# Designing a minibinder for a DUF309 domain-containing protein

Target sequence: MYHKAYIQFLIHFHSDYDYFECHEVLEEHWKIKPRGEREQHWVGLIQIAVALYHHRRSNWNGAERMMRSALFILQNEKQHIEALGLEYSKLLLLLEERLYIIQNHDSYTTLFLPFADLNLEHQCIQLCKTEGLPWKETSSTPSEDIIHKHSRRNREDVINERDIQLQKRKQR

Starting binder: EDEEEEEELEDLIFRFFFEGLERSADGVSDEEMDALFEAVDELLSSGDDDAVRRLARSPTARRLREILDAIQ

Folding the sequences together gives this model.
């Protein structure tokens, strides 16, 4: 069975293309383990989402730096990626192709992760149906709020939420 | 208090990934950006609490905060 945070990442990545939220759910999961036990393949997946976020915003330098970093991490993570139900060799090929597109300043298009475990993709599809979310739809553009999500949050609200989460961790 | 410092540094790094790269060329050279990325990659891969504490109080962490403040 797959972690709920990973399922939520897959849903955001393939349904609403909310790459900022993709990072939020995986970062929370990545931090659960103590230092020294944290697994780097989560960082690699986060960095894919961050790269696409910047590509969609035409931040070519940011997108390139993030994709190079994601590839550097993931090139040594075959077994972890396969354990996540993804087709590793095709994933690396898709990311390398995206890096080339970014380097040429070509327009963003959606990128879908290559599923090796079709039961995993089916589970995501069923959860999307339950929540009224599309799956792998390419005919519509995400809202401006999603595309610019990091810049539209109230900074005071972000600071207060971070303080609340730190307090919760201290209390257990 | 060590837990609070650790989380702040990691939060700072991911904020850098989203906010600091949005205007990546403004006032930051490619060489400096490459150096910041290398330091950040080292931080994210580190399992050493001493290394994290050193980096949290380092010129790198201060530079990341400066970049993020300038975007405001």
């Amino acid at each position: 069975m797959y972690h709920k945070a990973y399922i939520q990442f897959l849903i955001h990545f393939h349904s609403d293309y909310d790459y900022f939220e993709c990072h939020e759910v995986l970062e929370e999961h990545w931090k659960i383990k103590p230092r020294g036990e944290r697994e780097q393949h989560w960082v690699g997946l986060i960095q894919i989402a961050v790269a696409l976020y910047h590509h969609r915003r035409s931040n070519w330098n940011g997108a390139e730096r993030m994709m190079r970093s994601a590839l550097f991490i993931l090139q040594n993570e075959k077994q972890h990626i396969e354990a996540l139900g993804l087709e590793y060799s095709k994933l690396l090929l898709l990311l390398e192709e995206r890096l080339y597109i970014i380097q040429n300043h070509d327009s963003y298009t959606t990128l879908f992760l290559p599923f090796a475990d079709l039961n995993l993709e089916h589970q995501c599809i069923q959860l999307c149906k339950t929540e009224g979310l599309p799956w792998k739809e390419t005919s519509s553009t995400p809202s401006e709020d999603i595309i610019h999500k990091h810049s539209r949050r109230n900074r005071e609200d972000v600071i207060n939420e971070r303080d609340i989460q730190l307090q919760k961790r201290k209390q257990r | 208090e060590d837990e609070e410092e650790e989380e702040e540094l990691e939060d700072l790094i991911f904020r850098f990934f989203f906010e600091g790269l949005e205007r990546s060329a403004d006032g930051v050279s490619d060489e400096e950006m490459d150096a910041l990325f290398e330091a950040v990659d080292e931080l994210l891969s580190s399992g050493d609490d001493d290394a994290v504490r050193r980096l949290a109080r380092s010129p790198t962490a201060r530079r990341l905060r400066e970049i993020l403040d300038a975007i405001q």

All structures and binding outcomes here were predicted, and none was tested by experiment.

## Around the target's charged residues

Substituting E to L at position 6, in the binder's helix 1, likely made it a tighter binder than the starting design. E6 had formed a salt bridge with the target's R35. L6 still lay against that arginine, while the binder's E3 took up a salt bridge with it and L44 gained contact with the target's V43. Leucine may have suited the arginine's hydrocarbon stem, leaving its charge to a neighbor. This variant became the best design so far.

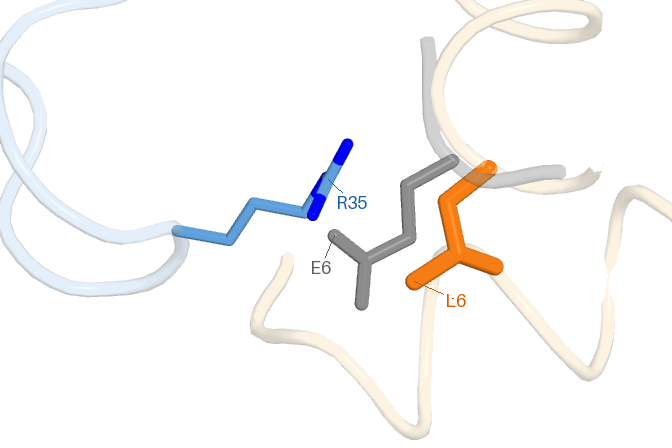
E to L at position 6 beside the target's R35, with the old side chain in gray, the new one in orange and the target in blue. In every panel, a dashed line is a polar contact in that particular model; the description keeps to bonds found in a majority of the models.

G to D at position 47, in a binder loop, appeared to impair predicted binding severely. D47 touched the target's G36 but lacked glycine's backbone hydrogen bond to it, and the salt bridge between the binder's D49 and the target's R35 disappeared. The loop may have needed a conformation that glycine adopts more easily, and G47 was kept.

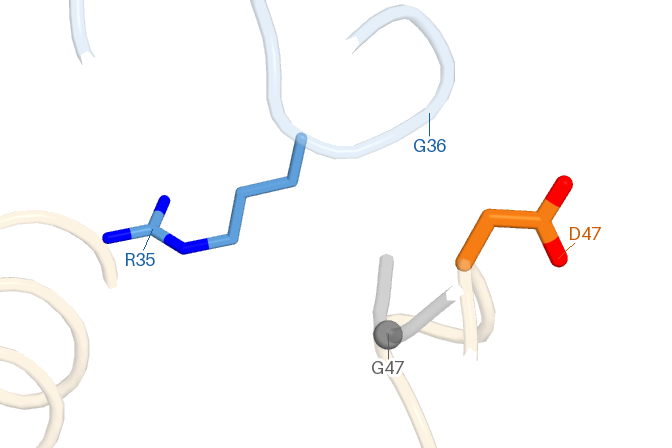
G to D at position 47, near the target's R35 and G36.

Introduced into helix 1, E to L at position 22 gave a greatly compromised predicted affinity. E22 had formed a salt bridge with the target's R57, which leucine cannot do, and the variant could not be placed reliably on the target. The charge pair was probably an important anchor, and E22 stayed.

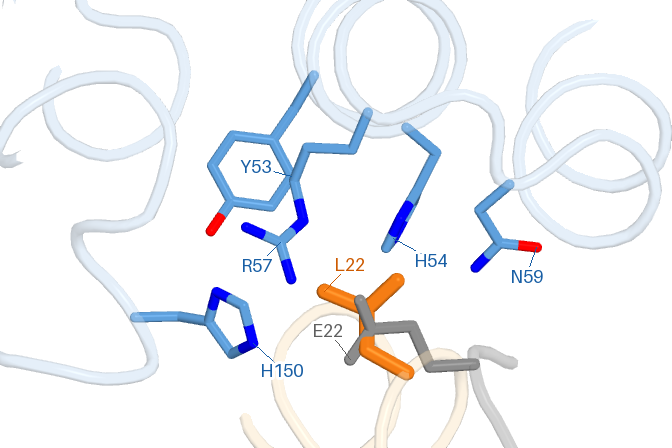
E to L at position 22, near the target's Y53, R57 and H150.

Binding was evaluated for D to S at position 11, which neither helped nor hurt appreciably in the prediction. D11 had paired with the target's K31 but also sat near its negatively charged E27, whereas S11 made no stable contact. Losing an attraction and a repulsion together may have canceled out. D11 was retained.

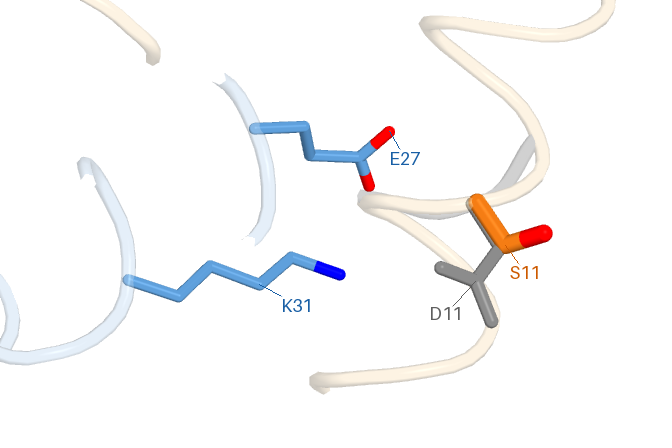
D to S at position 11, near the target's E27 and K31.

## The facing surfaces of helices 1 and 2

With F to W at position 18, binding was expected to go down sharply. F18 had nestled among the target's F20, H23, V50 and Y53. Tryptophan kept these neighbors, reached the target's Y19 and hydrogen-bonded to H23, so lost contacts did not explain the result. Its larger ring may have crowded the pocket, and it was not adopted.

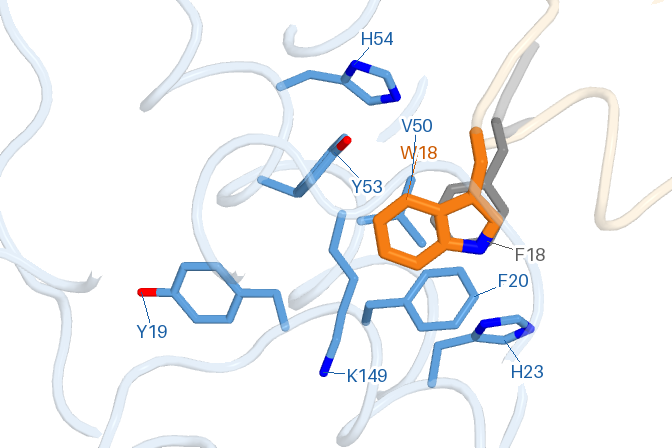
F to W at position 18, among the target's Y19, F20, H23, V50 and Y53.

L to Q at position 44, in helix 2, likely made the binder far looser than the best design so far. L44 had rested against the target's W30 and V43. Glutamine exchanged those contacts for a hydrogen bond to the target's Q47, and the binder's F14 lost touch with the target's I46. A polar amide seemed a poor replacement on this hydrophobic patch, and L44 remained.

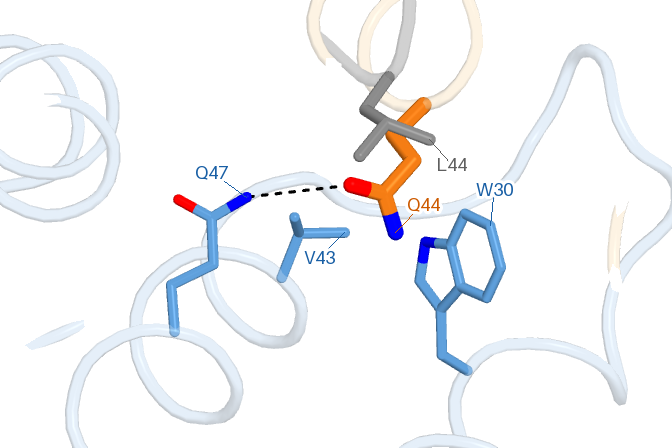
L to Q at position 44, near the target's W30, V43 and Q47.

F to L at position 18, together with D to T at position 41, appeared to improve modeled binding. L18 reached the same target residues as phenylalanine with less bulk. T41 gave up aspartate's hydrogen bond to the target's S69 and only grazed that region. A more comfortable pocket fit or the removal of a charge could have contributed, but neither substitution was tested alone. Both were carried forward.

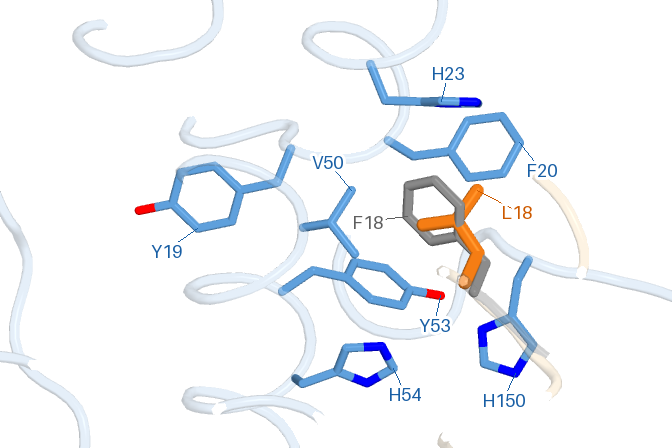
F to L at position 18, among the target's F20, H23, V50 and Y53.

Introduced together, M to I at position 33 and G to D at position 47 gave a lower predicted affinity. Like methionine, I33 leaned against the target's R65. D47 again lacked the backbone hydrogen bond to the target's G36, and the binder's D49 and V52 lost their interactions with the target's R35. The earlier result for D47 made it the likelier cause, although the effect of I33 remained unknown. Neither was kept.

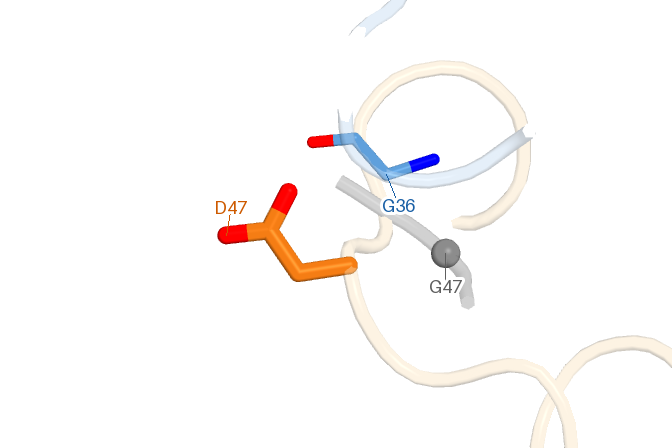
G to D at position 47 near the target's G36, with the old binder laid onto the new pose.

F to S at position 37 was evaluated next and hurt computed binding badly. F37 had spread across the target's R65, M66 and S69, while serine only brushed R65. New contacts from the binder's D30 and T41 apparently could not replace the ring's broad nonpolar surface, so F37 stayed.

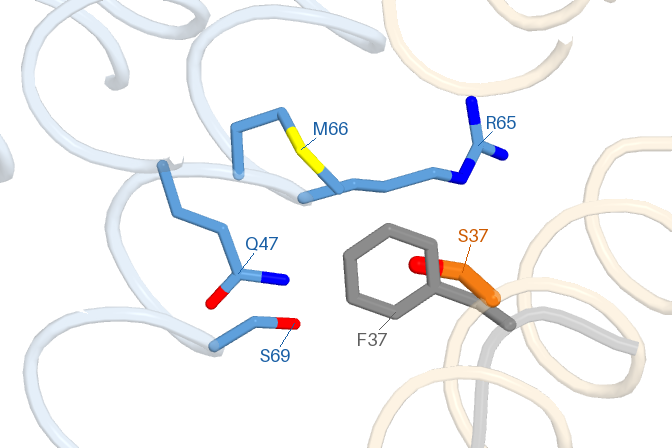
F to S at position 37, facing the target's R65, M66 and S69.

With F to Q at position 17, binding was predicted to fall steeply. Glutamine preserved both the contact with the target's M66 and the backbone hydrogen bond to its H54, and added a hydrogen bond to its Q47. The thinner, more polar side chain probably filled the site less well than a ring. The variant was set aside.

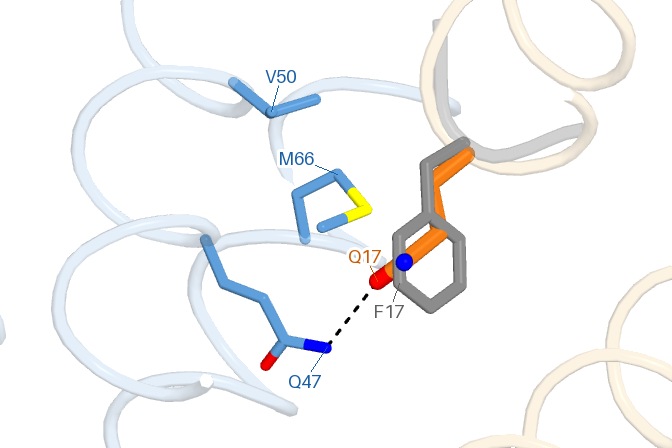
F to Q at position 17, near the target's Q47, V50 and M66.

L to F at position 6, combined with F to Y at position 37, likely made the binder much looser. F6 still lay against the target's R35, but the binder's D49 lost its salt bridge there. Y37 kept phenylalanine's contacts and added hydrogen bonds to the target's S69 and the backbone of R65. Either larger side chain might have disturbed the fit, and their effects could not be separated. Both were dropped.

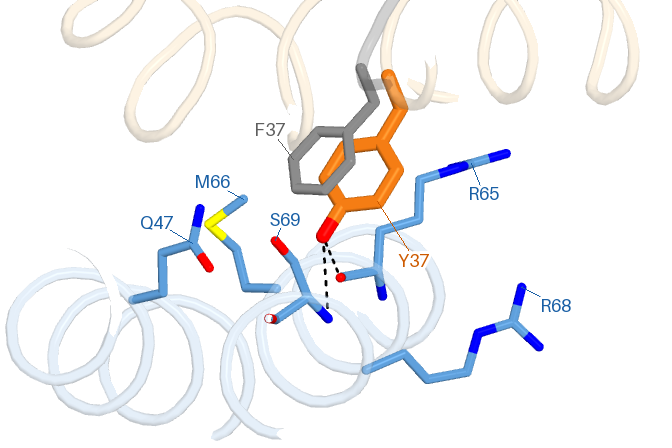
F to Y at position 37, beside the target's R65, M66 and S69.

## Along helix 1

L to G at position 21 appeared to weaken predicted binding greatly. L21 had fitted against the target's G62 and made a backbone hydrogen bond to its N59. Glycine only skimmed that surface, and the distant interactions of the binder's G47 and D49 were lost too. Removing the side chain probably left a gap and may have loosened the helix. L21 was kept.

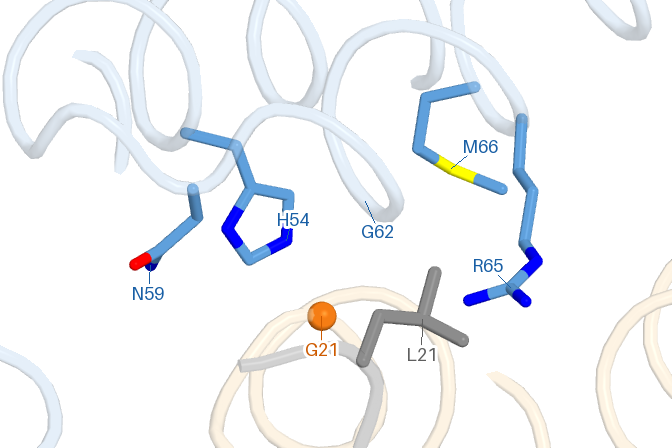
L to G at position 21, near the target's H54, N59 and G62.

Introduced at the binder's N-terminus, E to S at position 1 gave an essentially conserved predicted affinity. Neither residue made lasting contact with the target, consistent with a position outside the interface. The best design so far was unchanged.

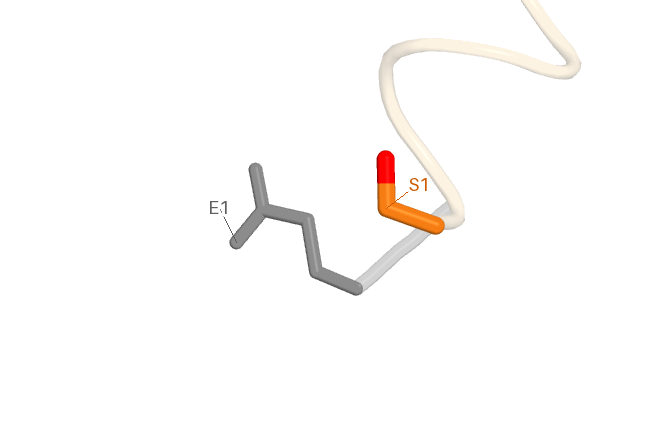
E to S at position 1, with the old binder laid onto the new pose and no target residue close enough to draw.

Binding was modeled for L to R at position 21, which hurt it severely. No reliable bound arrangement emerged, so the new contacts were unknown. A long, positive side chain may have been unsuited to leucine's place against the target's G62, near its positive R65. L21 again remained.

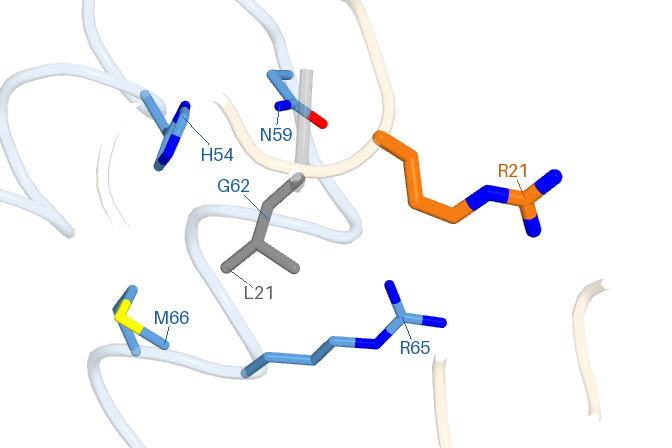
L to R at position 21, near the target's N59, G62, R65 and M66.

With F to I at position 14 and F to H at position 17, binding was expected to drop heavily. F14 had contacted the target's H23, E27, W30 and I46, and F17 its M66. The variant's placement was too uncertain to show what replaced these contacts. Shrinking both side chains plausibly undermined the hydrophobic center, though neither could be blamed individually. Neither was adopted.

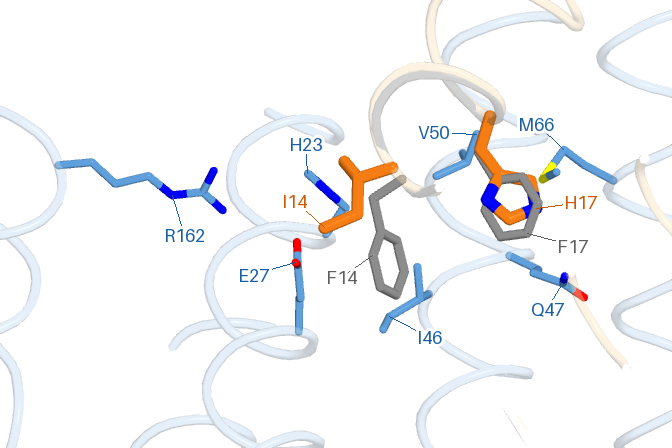
F to I at position 14 and F to H at position 17, laid onto the earlier design's pose near the target's H23, E27, I46 and M66.

F to Y at position 17 likely made the binder tighter than the best design so far. Tyrosine kept the interactions with the target's M66 and H54 and added a hydrogen bond to its Q47. Glutamine had reached the same partner yet fared poorly, suggesting that the bond paid off when a large aromatic ring still filled the site. Y17 was carried forward.

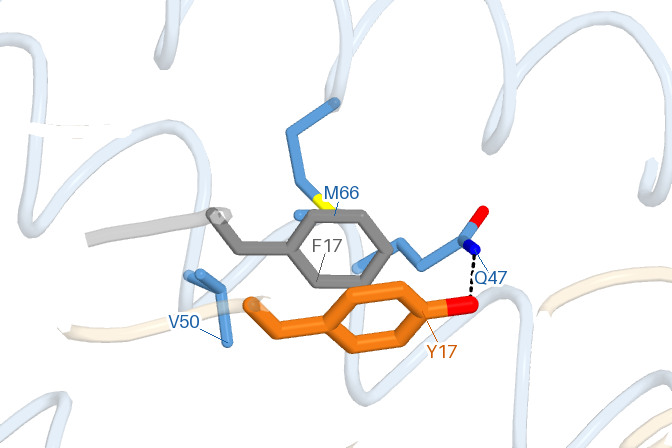
F to Y at position 17, near the target's Q47, V50 and M66.

L to G at position 21, now alongside Y17, appeared to impair computed binding severely once more. Leucine had touched the target's G62 and M66 and hydrogen-bonded through its backbone to N59, whereas glycine made only glancing contact. The site still seemed to need filling, and L21 stayed.

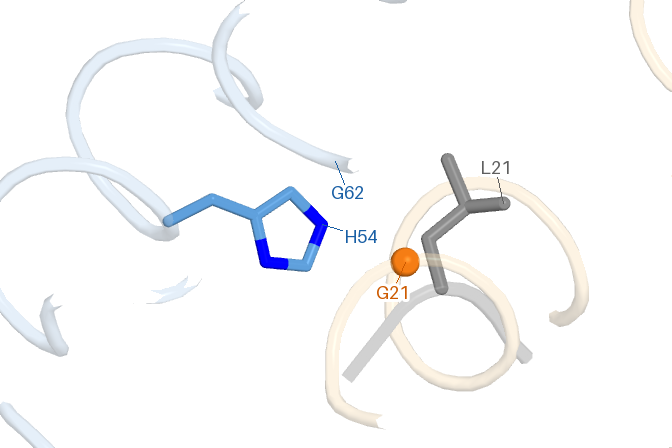
L to G at position 21 near the target's H54 and G62, with the old binder laid onto the new pose.

## The assembled interface

The best design overall carried E to L at position 6, F to Y at position 17, F to L at position 18 and D to T at position 41. It had a confidently modeled interface and was predicted to bind far better than the starting design.

Final binder: EDEEELEELEDLIFRFYLEGLERSADGVSDEEMDALFEAVTELLSSGDDDAVRRLARSPTARRLREILDAIQ

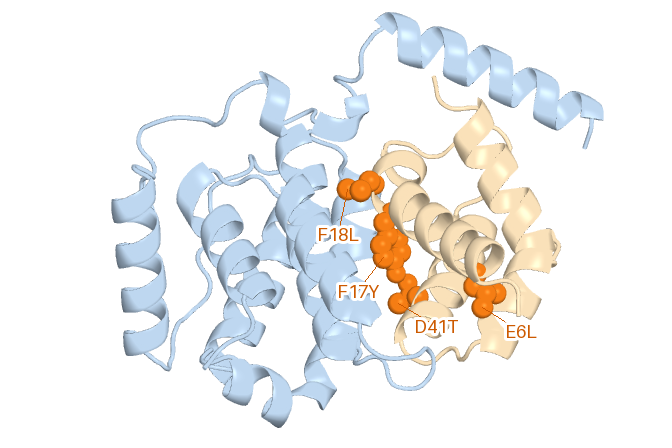
The final complex, with the target in pale blue, the binder in pale orange and the side chains that differ from the start as orange spheres.

## What the target wants from a binder

The predictions favored a closely fitted hydrophobic face. On helix 1, this meant an aromatic Y17 able to reach the target's Q47, a moderately sized residue at position 18, and L21 against the target's G62 and M66. F14 also made broad contact, though it was never varied alone. On helix 2, F37 covered the target's R65 and M66, and L44 its W30 and V43.

Around this face, the models favored the binder's E22 for the target's R57, its G47 for backbone pairing with the target's G36, and its L6 against the target's R35, with acidic partners nearby. Binder positions 1 and 11 tolerated serine.

The predictions argued against tryptophan at position 18, glycine or arginine at 21, leucine at 22, serine at 37 and aspartate at 47. They also disfavored trading hydrophobic surface for a hydrogen bond, as glutamine did at positions 17 and 44.